Mutations in a nanobody against a Moraxella catarrhalis lipoyl-binding domain

The binder covers a surface of strands and adjoining loops on the lipoyl-binding domain-containing protein of Moraxella catarrhalis. Every structure and binding effect described here is predicted by computation, not measured.

Target: MAEIKAPVFPESVQDGTIVEWHVAEGEAVSRDQLLAEVETDKVVLEIVAPDDGVITSIVKNVDDTVLSAEVVAIFEAGASASAGEAPSKDGELSKDEADKGTTIDPASVAAPVQPITHF

Starting nanobody (VHH): QVQLQESGGGLVQAGGSLRLSCAASGRLFRFMTMGWYRQAPGKERELVATIDDDGDDDYADSVRGRFTIARDNAKNTVYLQMNSLNPEDTAVYYCNARLLLYVTGRVRDYWGQGTQVTVSS

This is the structural model for those sequences.
């Protein structure tokens, strides 16, 4: 479990207000994906995902006040990359192509010269 | 999410005037750079005028001195006053809102559906 925090605010800004969430609890997110905006007196700030993961809880909702570097959501880092494949695209390809990825990745980092035309 | 609604288009004789309006939804309007673009049949969309969040306006050379952009942050509305219209100003006019996000420097663009301006000779 990791924390998603508001950015550090400029020195002249004490707080902000969540304007909009672009993602929901249970949603998979990618590193640097926009999650929410924070309106302050002088600027609009964005909250982005620090890493790939799944949003597990939203702590600060739309119209809530948020302080510099305050926790706004909880997410599970890294786990979604393996679990996020489940629902929508499972019927896309056969299981045969999954085996090729396994064979190459662990042992043969040194296979840079491959003519692709036969695949 | 910002939605933009243009109005004020129509048919006008050469030498006439029109005022376009663009109403924006949402609470971030005061932070946005607003703009008007136009696209005539068979041509690419071109910038007409912009007004930033500080109220600084800028214009394409083809309209400078004839068109004036203004904003009213209390009404979430940007205006384009078009004077001394000629047939070459005939186009669909689009409202644009551009939001620059602090820290990352990302830009968000929002577009209206467009309003037709037709200038007859």

Numbering is sequential along each chain. Mutations are always in the binder, and the residues they contact are the target's. Each step is compared with the baseline, the best design up to that point.

Step 1. In CDR3, Leu99 changes to Lys and Leu101 to Tyr; the starting design has no reliable pose from which to read contacts. The variant is a far better predicted binder and becomes the baseline. Lys99 forms a salt bridge with target Glu37, while Tyr101 hydrogen-bonds to Glu37 and lies against Val44, Leu45 and Glu46. Both plausibly suit a strand surface where carboxylates flank hydrophobic side chains.

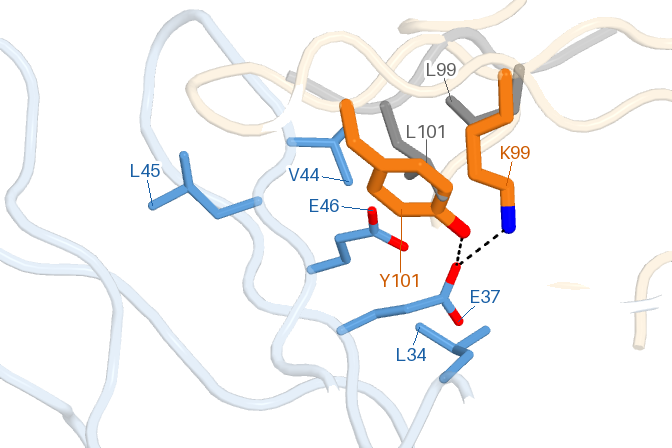
Leu99 to Lys and Leu101 to Tyr near target Glu37, Val44 and Glu46, with old side chains gray, new ones orange and target residues blue. The close-ups each come from a single predicted structure, whose polar contacts are dashed; the text counts only contacts that most of the models share.

Step 2. Tyr101 to Phe removes the hydroxyl bonded to Glu37, and CDR3 Arg106 to His replaces a partner of Glu46 and the Asp32 backbone. Predicted binding is essentially unchanged, and the baseline stays. In a shifted pose, Phe101 keeps the ring's packing and His106 hydrogen-bonds to Glu46, which may explain the tolerance.

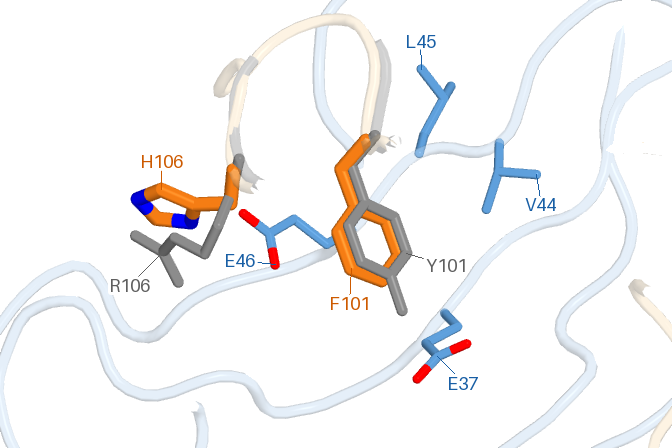
Tyr101 to Phe and Arg106 to His, overlaid near target Glu37, Val44 and Glu46.

Step 3. CDR1 Phe31 to Val accompanies Thr104 to Ile, Arg106 to Ser and Asp109 to Leu in CDR3. Phe31 rests on Glu39 and Lys42 through Val44, Thr104 and Arg106 bond to Glu46, and Asp109 has no lasting contact. The set is predicted to impair binding greatly and is dropped. No reliable pose remains, perhaps because a ring and two Glu46 partners disappear together.

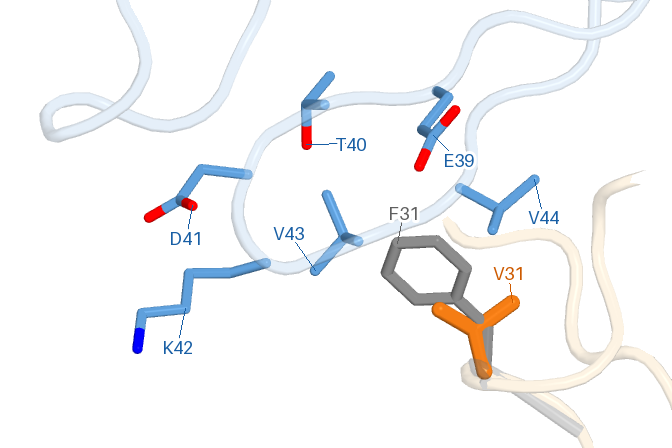
Phe31 to Val, placed on the baseline pose near target Glu39, Lys42 and Val44.

Step 4. CDR3 Leu100, which only grazes Val44, changes to Lys, and Tyr101, which spans Glu37 and Val44 through Glu46, to Thr. The pair is computed to be strongly unfavorable and is discarded. The binder has no dependable placement; threonine is probably too short to cover the strands, though Lys100 may contribute.

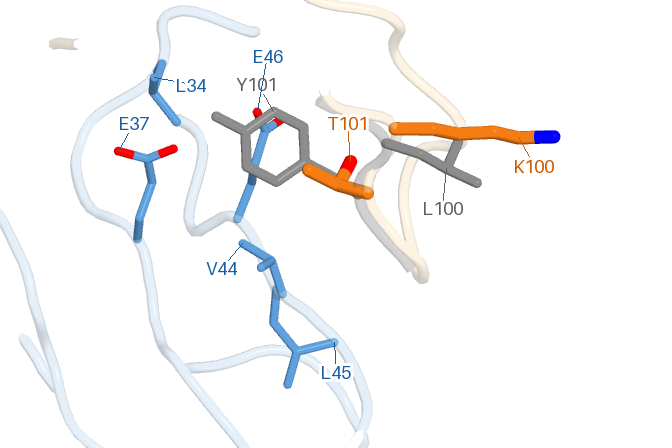
Leu100 to Lys and Tyr101 to Thr near target Glu37, Val44 and Leu45.

Step 5. CDR1 Arg30 to Thr and CDR3 Arg108 to Ser replace salt-bridge partners of Glu39 and Glu46, respectively; Arg108 also touches Leu34. This much poorer predicted binder is not kept. Its pose is uncertain, consistent with short, neutral side chains failing to complement an acidic surface.

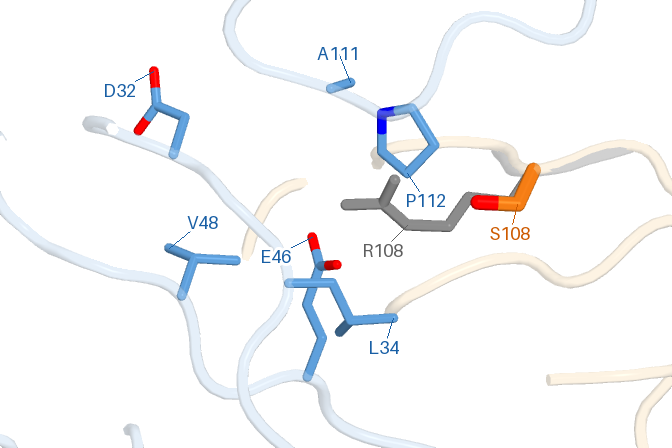
Arg108 to Ser, placed on the baseline pose near target Leu34 and Glu46.

Step 6. Arg30 to Gly, Tyr101 to Thr and Arg106 to Tyr alter the partners of Glu39, Glu37 and Glu46, while the noncontacting Asp109 changes to Glu. Together they are predicted to impair binding severely, so the baseline holds. No convincing pose emerges, probably reflecting the loss of two positive charges and the ring at 101.

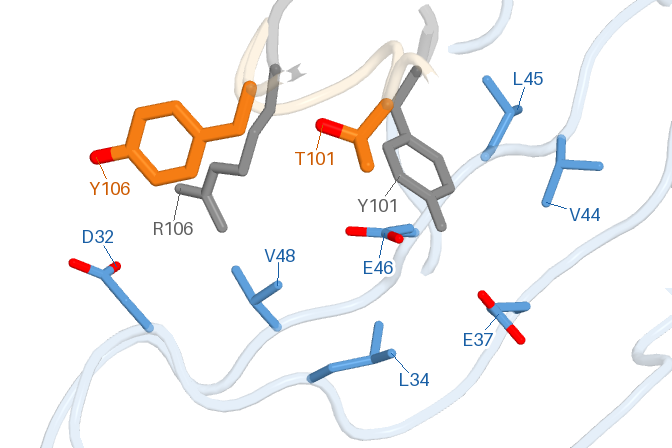
Tyr101 to Thr and Arg106 to Tyr near target Asp32, Glu37 and Glu46.

Step 7. CDR3 Val103, which sits against Pro7, changes to Pro, and Asp109, without a steady partner, to Glu. The combination is computed to be favorable and is carried forward. The pose shifts, Pro103 only brushes Pro7, and Glu109 remains unpartnered. Contacts do not explain the gain, although proline might stiffen the loop.

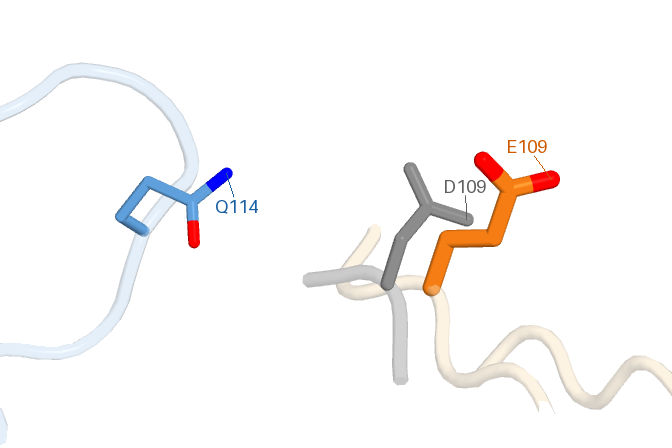
Asp109 to Glu, shown with target Gln114.

Step 8. Arg27 to Ser, Leu28 to Ala and Phe31 to Leu in CDR1 accompany Tyr102 to Glu in CDR3. Arg27 contacts Val19 and Asp63; Leu28 covers Val19, Glu37, Glu39 and Val44; Phe31 covers Glu39 and Lys42 through Val44; and Tyr102 lies on Pro10, Val43 and Leu45. The result is a poorer predicted binder and is set aside. In the altered pose, Leu31 retains the ring's contacts and Glu102 pairs backbones with Val44 and Glu46. However, the Asp63 salt bridge, most packing at 28 and the Pro10 contact are lost, which together likely account for the decline.

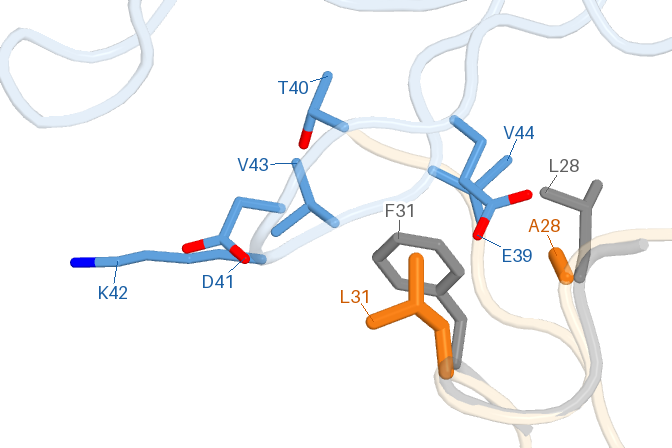
Leu28 to Ala and Phe31 to Leu, overlaid near target Glu39, Val43 and Val44.

Step 9. Arg27 to Tyr replaces the partner of Asp63, while Phe31 to Leu, Leu100 to Pro and Tyr101 to Val alter three residues touching Val44. The computed effect is highly unfavorable, and none is retained. The model finds no reliable pose. Possible causes include the lost charge, the missing ring at 101 and a backbone constrained by Pro100.

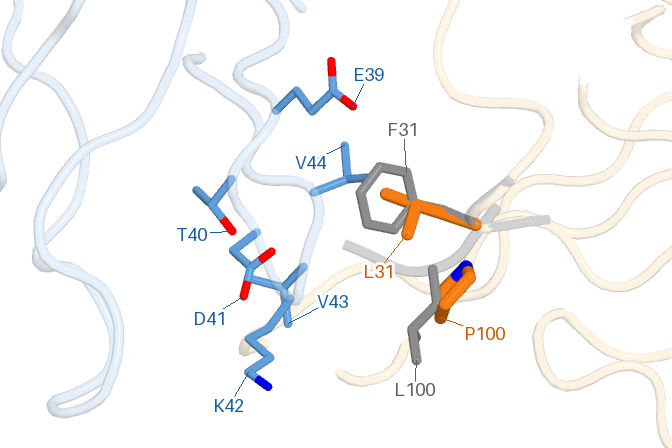
Phe31 to Leu and Leu100 to Pro, placed on the baseline pose near target Glu39 and Val44.

Step 10. Arg27 to Thr, Leu28 to Phe, Phe31 to Tyr and Tyr101 to Phe change residues that collectively cover Val19, Glu37, Glu39, Val44 and Asp63. A far poorer predicted binder results, and the baseline stands. The pose is unresolved. Since Phe101 is tolerated in step 2, lost charge or crowding in CDR1 seems the likelier cause.

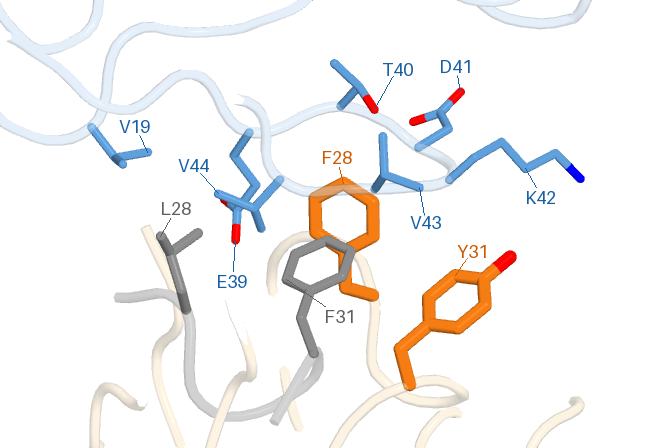
Leu28 to Phe and Phe31 to Tyr near target Val19, Glu39 and Val44.

Step 11. Phe31, lying on Glu39 and Lys42 through Val44, changes to His, and Leu100, grazing Val44, to Glu. CDR2 Asp53 to Ser and CDR3 Arg98 to Lys affect residues without steady contacts. The set is predicted to improve binding and becomes the baseline. The pose adjusts, and His31 hydrogen-bonds to Glu39 and the Thr40 backbone while still packing against Val44. The other three gain no contacts, so the polar ring is a plausible, though not isolated, source of the benefit.

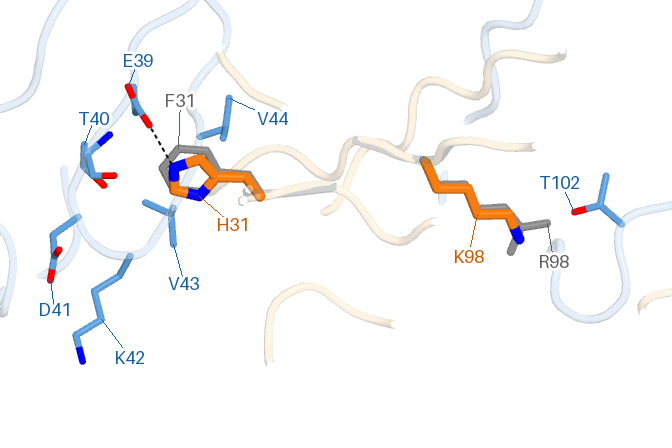
Phe31 to His and Arg98 to Lys, overlaid near target Glu39, Thr40 and Val44.

Step 12. His31, bonded to Glu39 and Thr40, changes to Asn, and Tyr102, now resting on Phe9, Pro10 and Val43, to Trp. This pair is computed to be very unfavorable and is abandoned. In a shifted pose, Asn31 touches only Val44, whereas Trp102 adds Val8 and Leu45. The lost hydrogen bonds may outweigh the extra packing, or the larger ring may displace the binder.

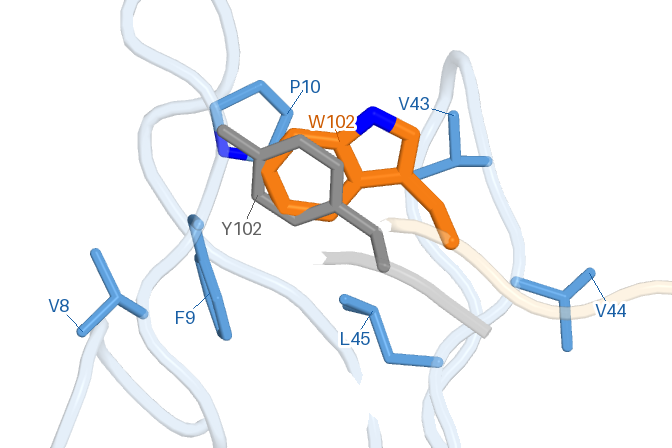
Tyr102 to Trp near target Val8, Phe9, Pro10 and Val43.

Step 13. Tyr101, hydrogen-bonded to Glu37, changes to Phe, and Arg108, which contacts Leu34 and Glu46, to Tyr. The mutations are predicted to impair binding and are not adopted. The binder moves, both rings touch Leu34, and binder Thr104 gains a hydrogen bond to Glu46. The Glu37 hydrogen bond and the salt bridge from 108 vanish; given step 2, the latter probably matters more.

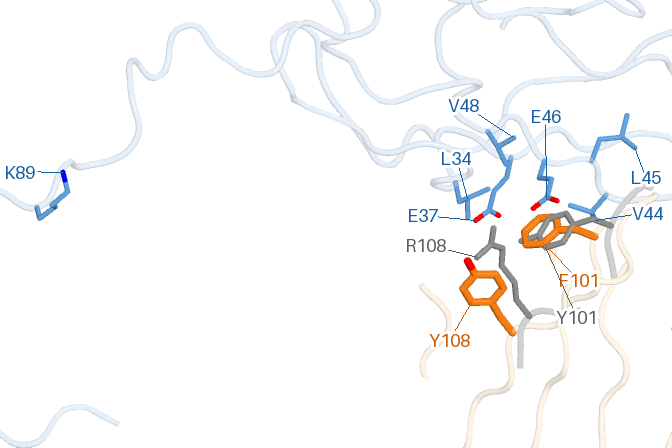
Tyr101 to Phe and Arg108 to Tyr near target Leu34, Glu37 and Glu46.

Step 14. Arg106, salt-bridged to Glu46, changes to Asp, and the unpartnered Glu109 to Tyr. The variant is a poorer predicted binder, leaving the baseline in place. The pose shifts, and Tyr109 reaches the target's Ile104, Asp105 and Pro106. Binder Asp106, however, puts a negative charge beside Glu46, and Arg108 also loses its salt bridge there, suggesting that repulsion outweighs the added packing.

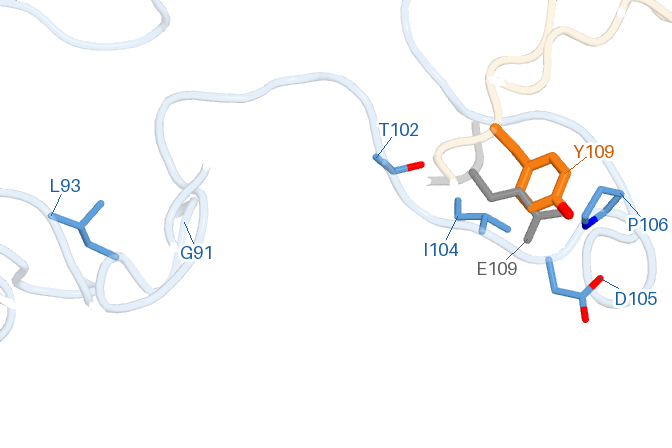
Glu109 to Tyr near the target's Ile104, Asp105 and Pro106.

Step 15. Tyr101 to Asn and Tyr102 to Val replace the rings covering the Glu37 region and the Phe9–Pro10 loop. They are predicted to impair binding sharply and are rejected. In the new pose, Asn101 contacts only Glu46, and Val102 keeps its backbone bond to Val44 but no longer reaches Phe9 or Pro10. Backbone pairing apparently cannot compensate for the missing aromatic surface.

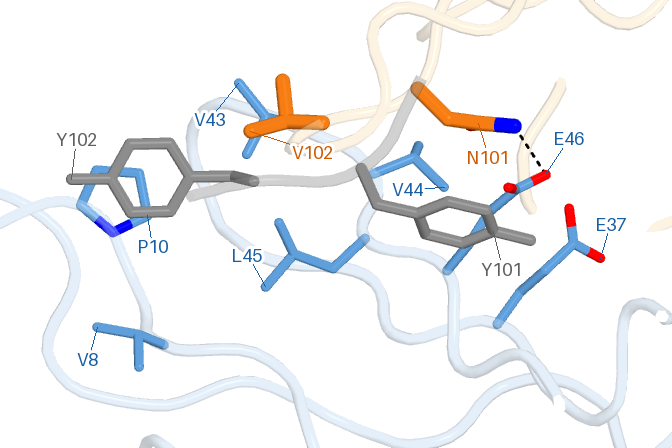
Tyr101 to Asn and Tyr102 to Val near target Pro10, Glu37 and Val44.

Step 16. Arg27, which packs against Val19 and pairs with Asp63, changes to Ala, and the noncontacting CDR3 Gly105 to Asn. The change is computed to be unfavorable and is not kept. With the pose shifted, Ala27 merely grazes Val19 and Glu39, and Asn105 finds no steady partner. The lost salt bridge is the likely cost, although replacing glycine could also strain the loop.

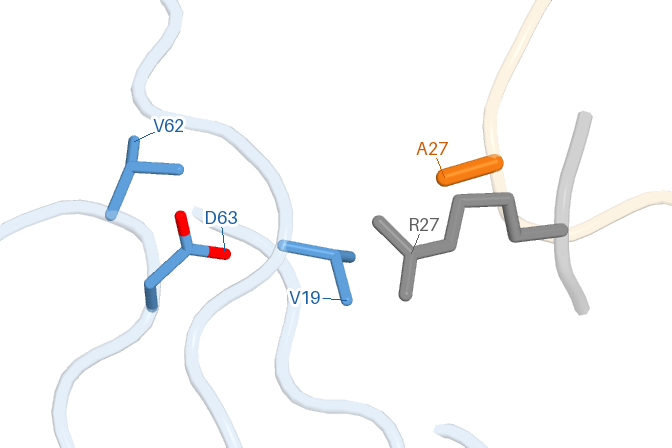
Arg27 to Ala near target Val19, Val62 and Asp63.

The best design overall is that of step 11, which also carries the mutations of steps 1 and 7. It is a far better predicted binder than the start, with a confidently modelled interface.

Final nanobody: QVQLQESGGGLVQAGGSLRLSCAASGRLFRHMTMGWYRQAPGKERELVATIDSDGDDDYADSVRGRFTIARDNAKNTVYLQMNSLNPEDTAVYYCNAKKEYYPTGRVREYWGQGTQVTVSS

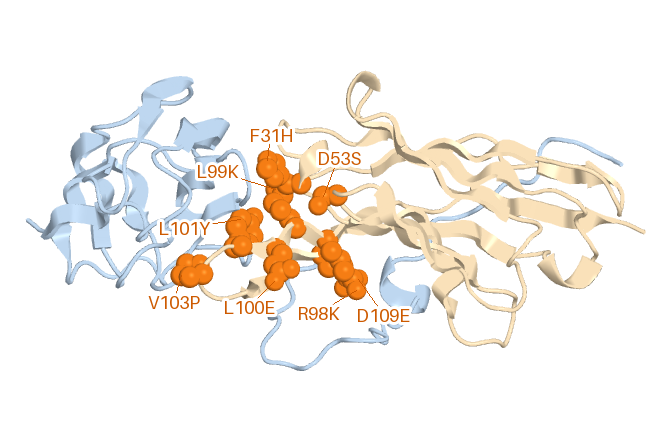
The final complex, with the target pale blue, the binder pale orange and side chains differing from the start as orange spheres.

The predictions favor positive charges facing the target's carboxylates: binder Arg27 at Asp63, Arg30 at Glu39, Lys99 at Glu37, and Arg106 and Arg108 at Glu46. Between them, binder Leu28 and Tyr101 cover the hydrophobic surface around target Val44, and Tyr102 rests on Phe9 and Pro10 while pairing backbones with Val44. Position 101 appears to need an aromatic ring more than a hydroxyl, and position 31 suits a ring that can hydrogen-bond to target Glu39 and Thr40. Because mutations are made in groups, these preferences are inferences. The predictions argue against shrinking the packing residues, trading the arginines for short neutral side chains, or placing an acid beside target Glu46.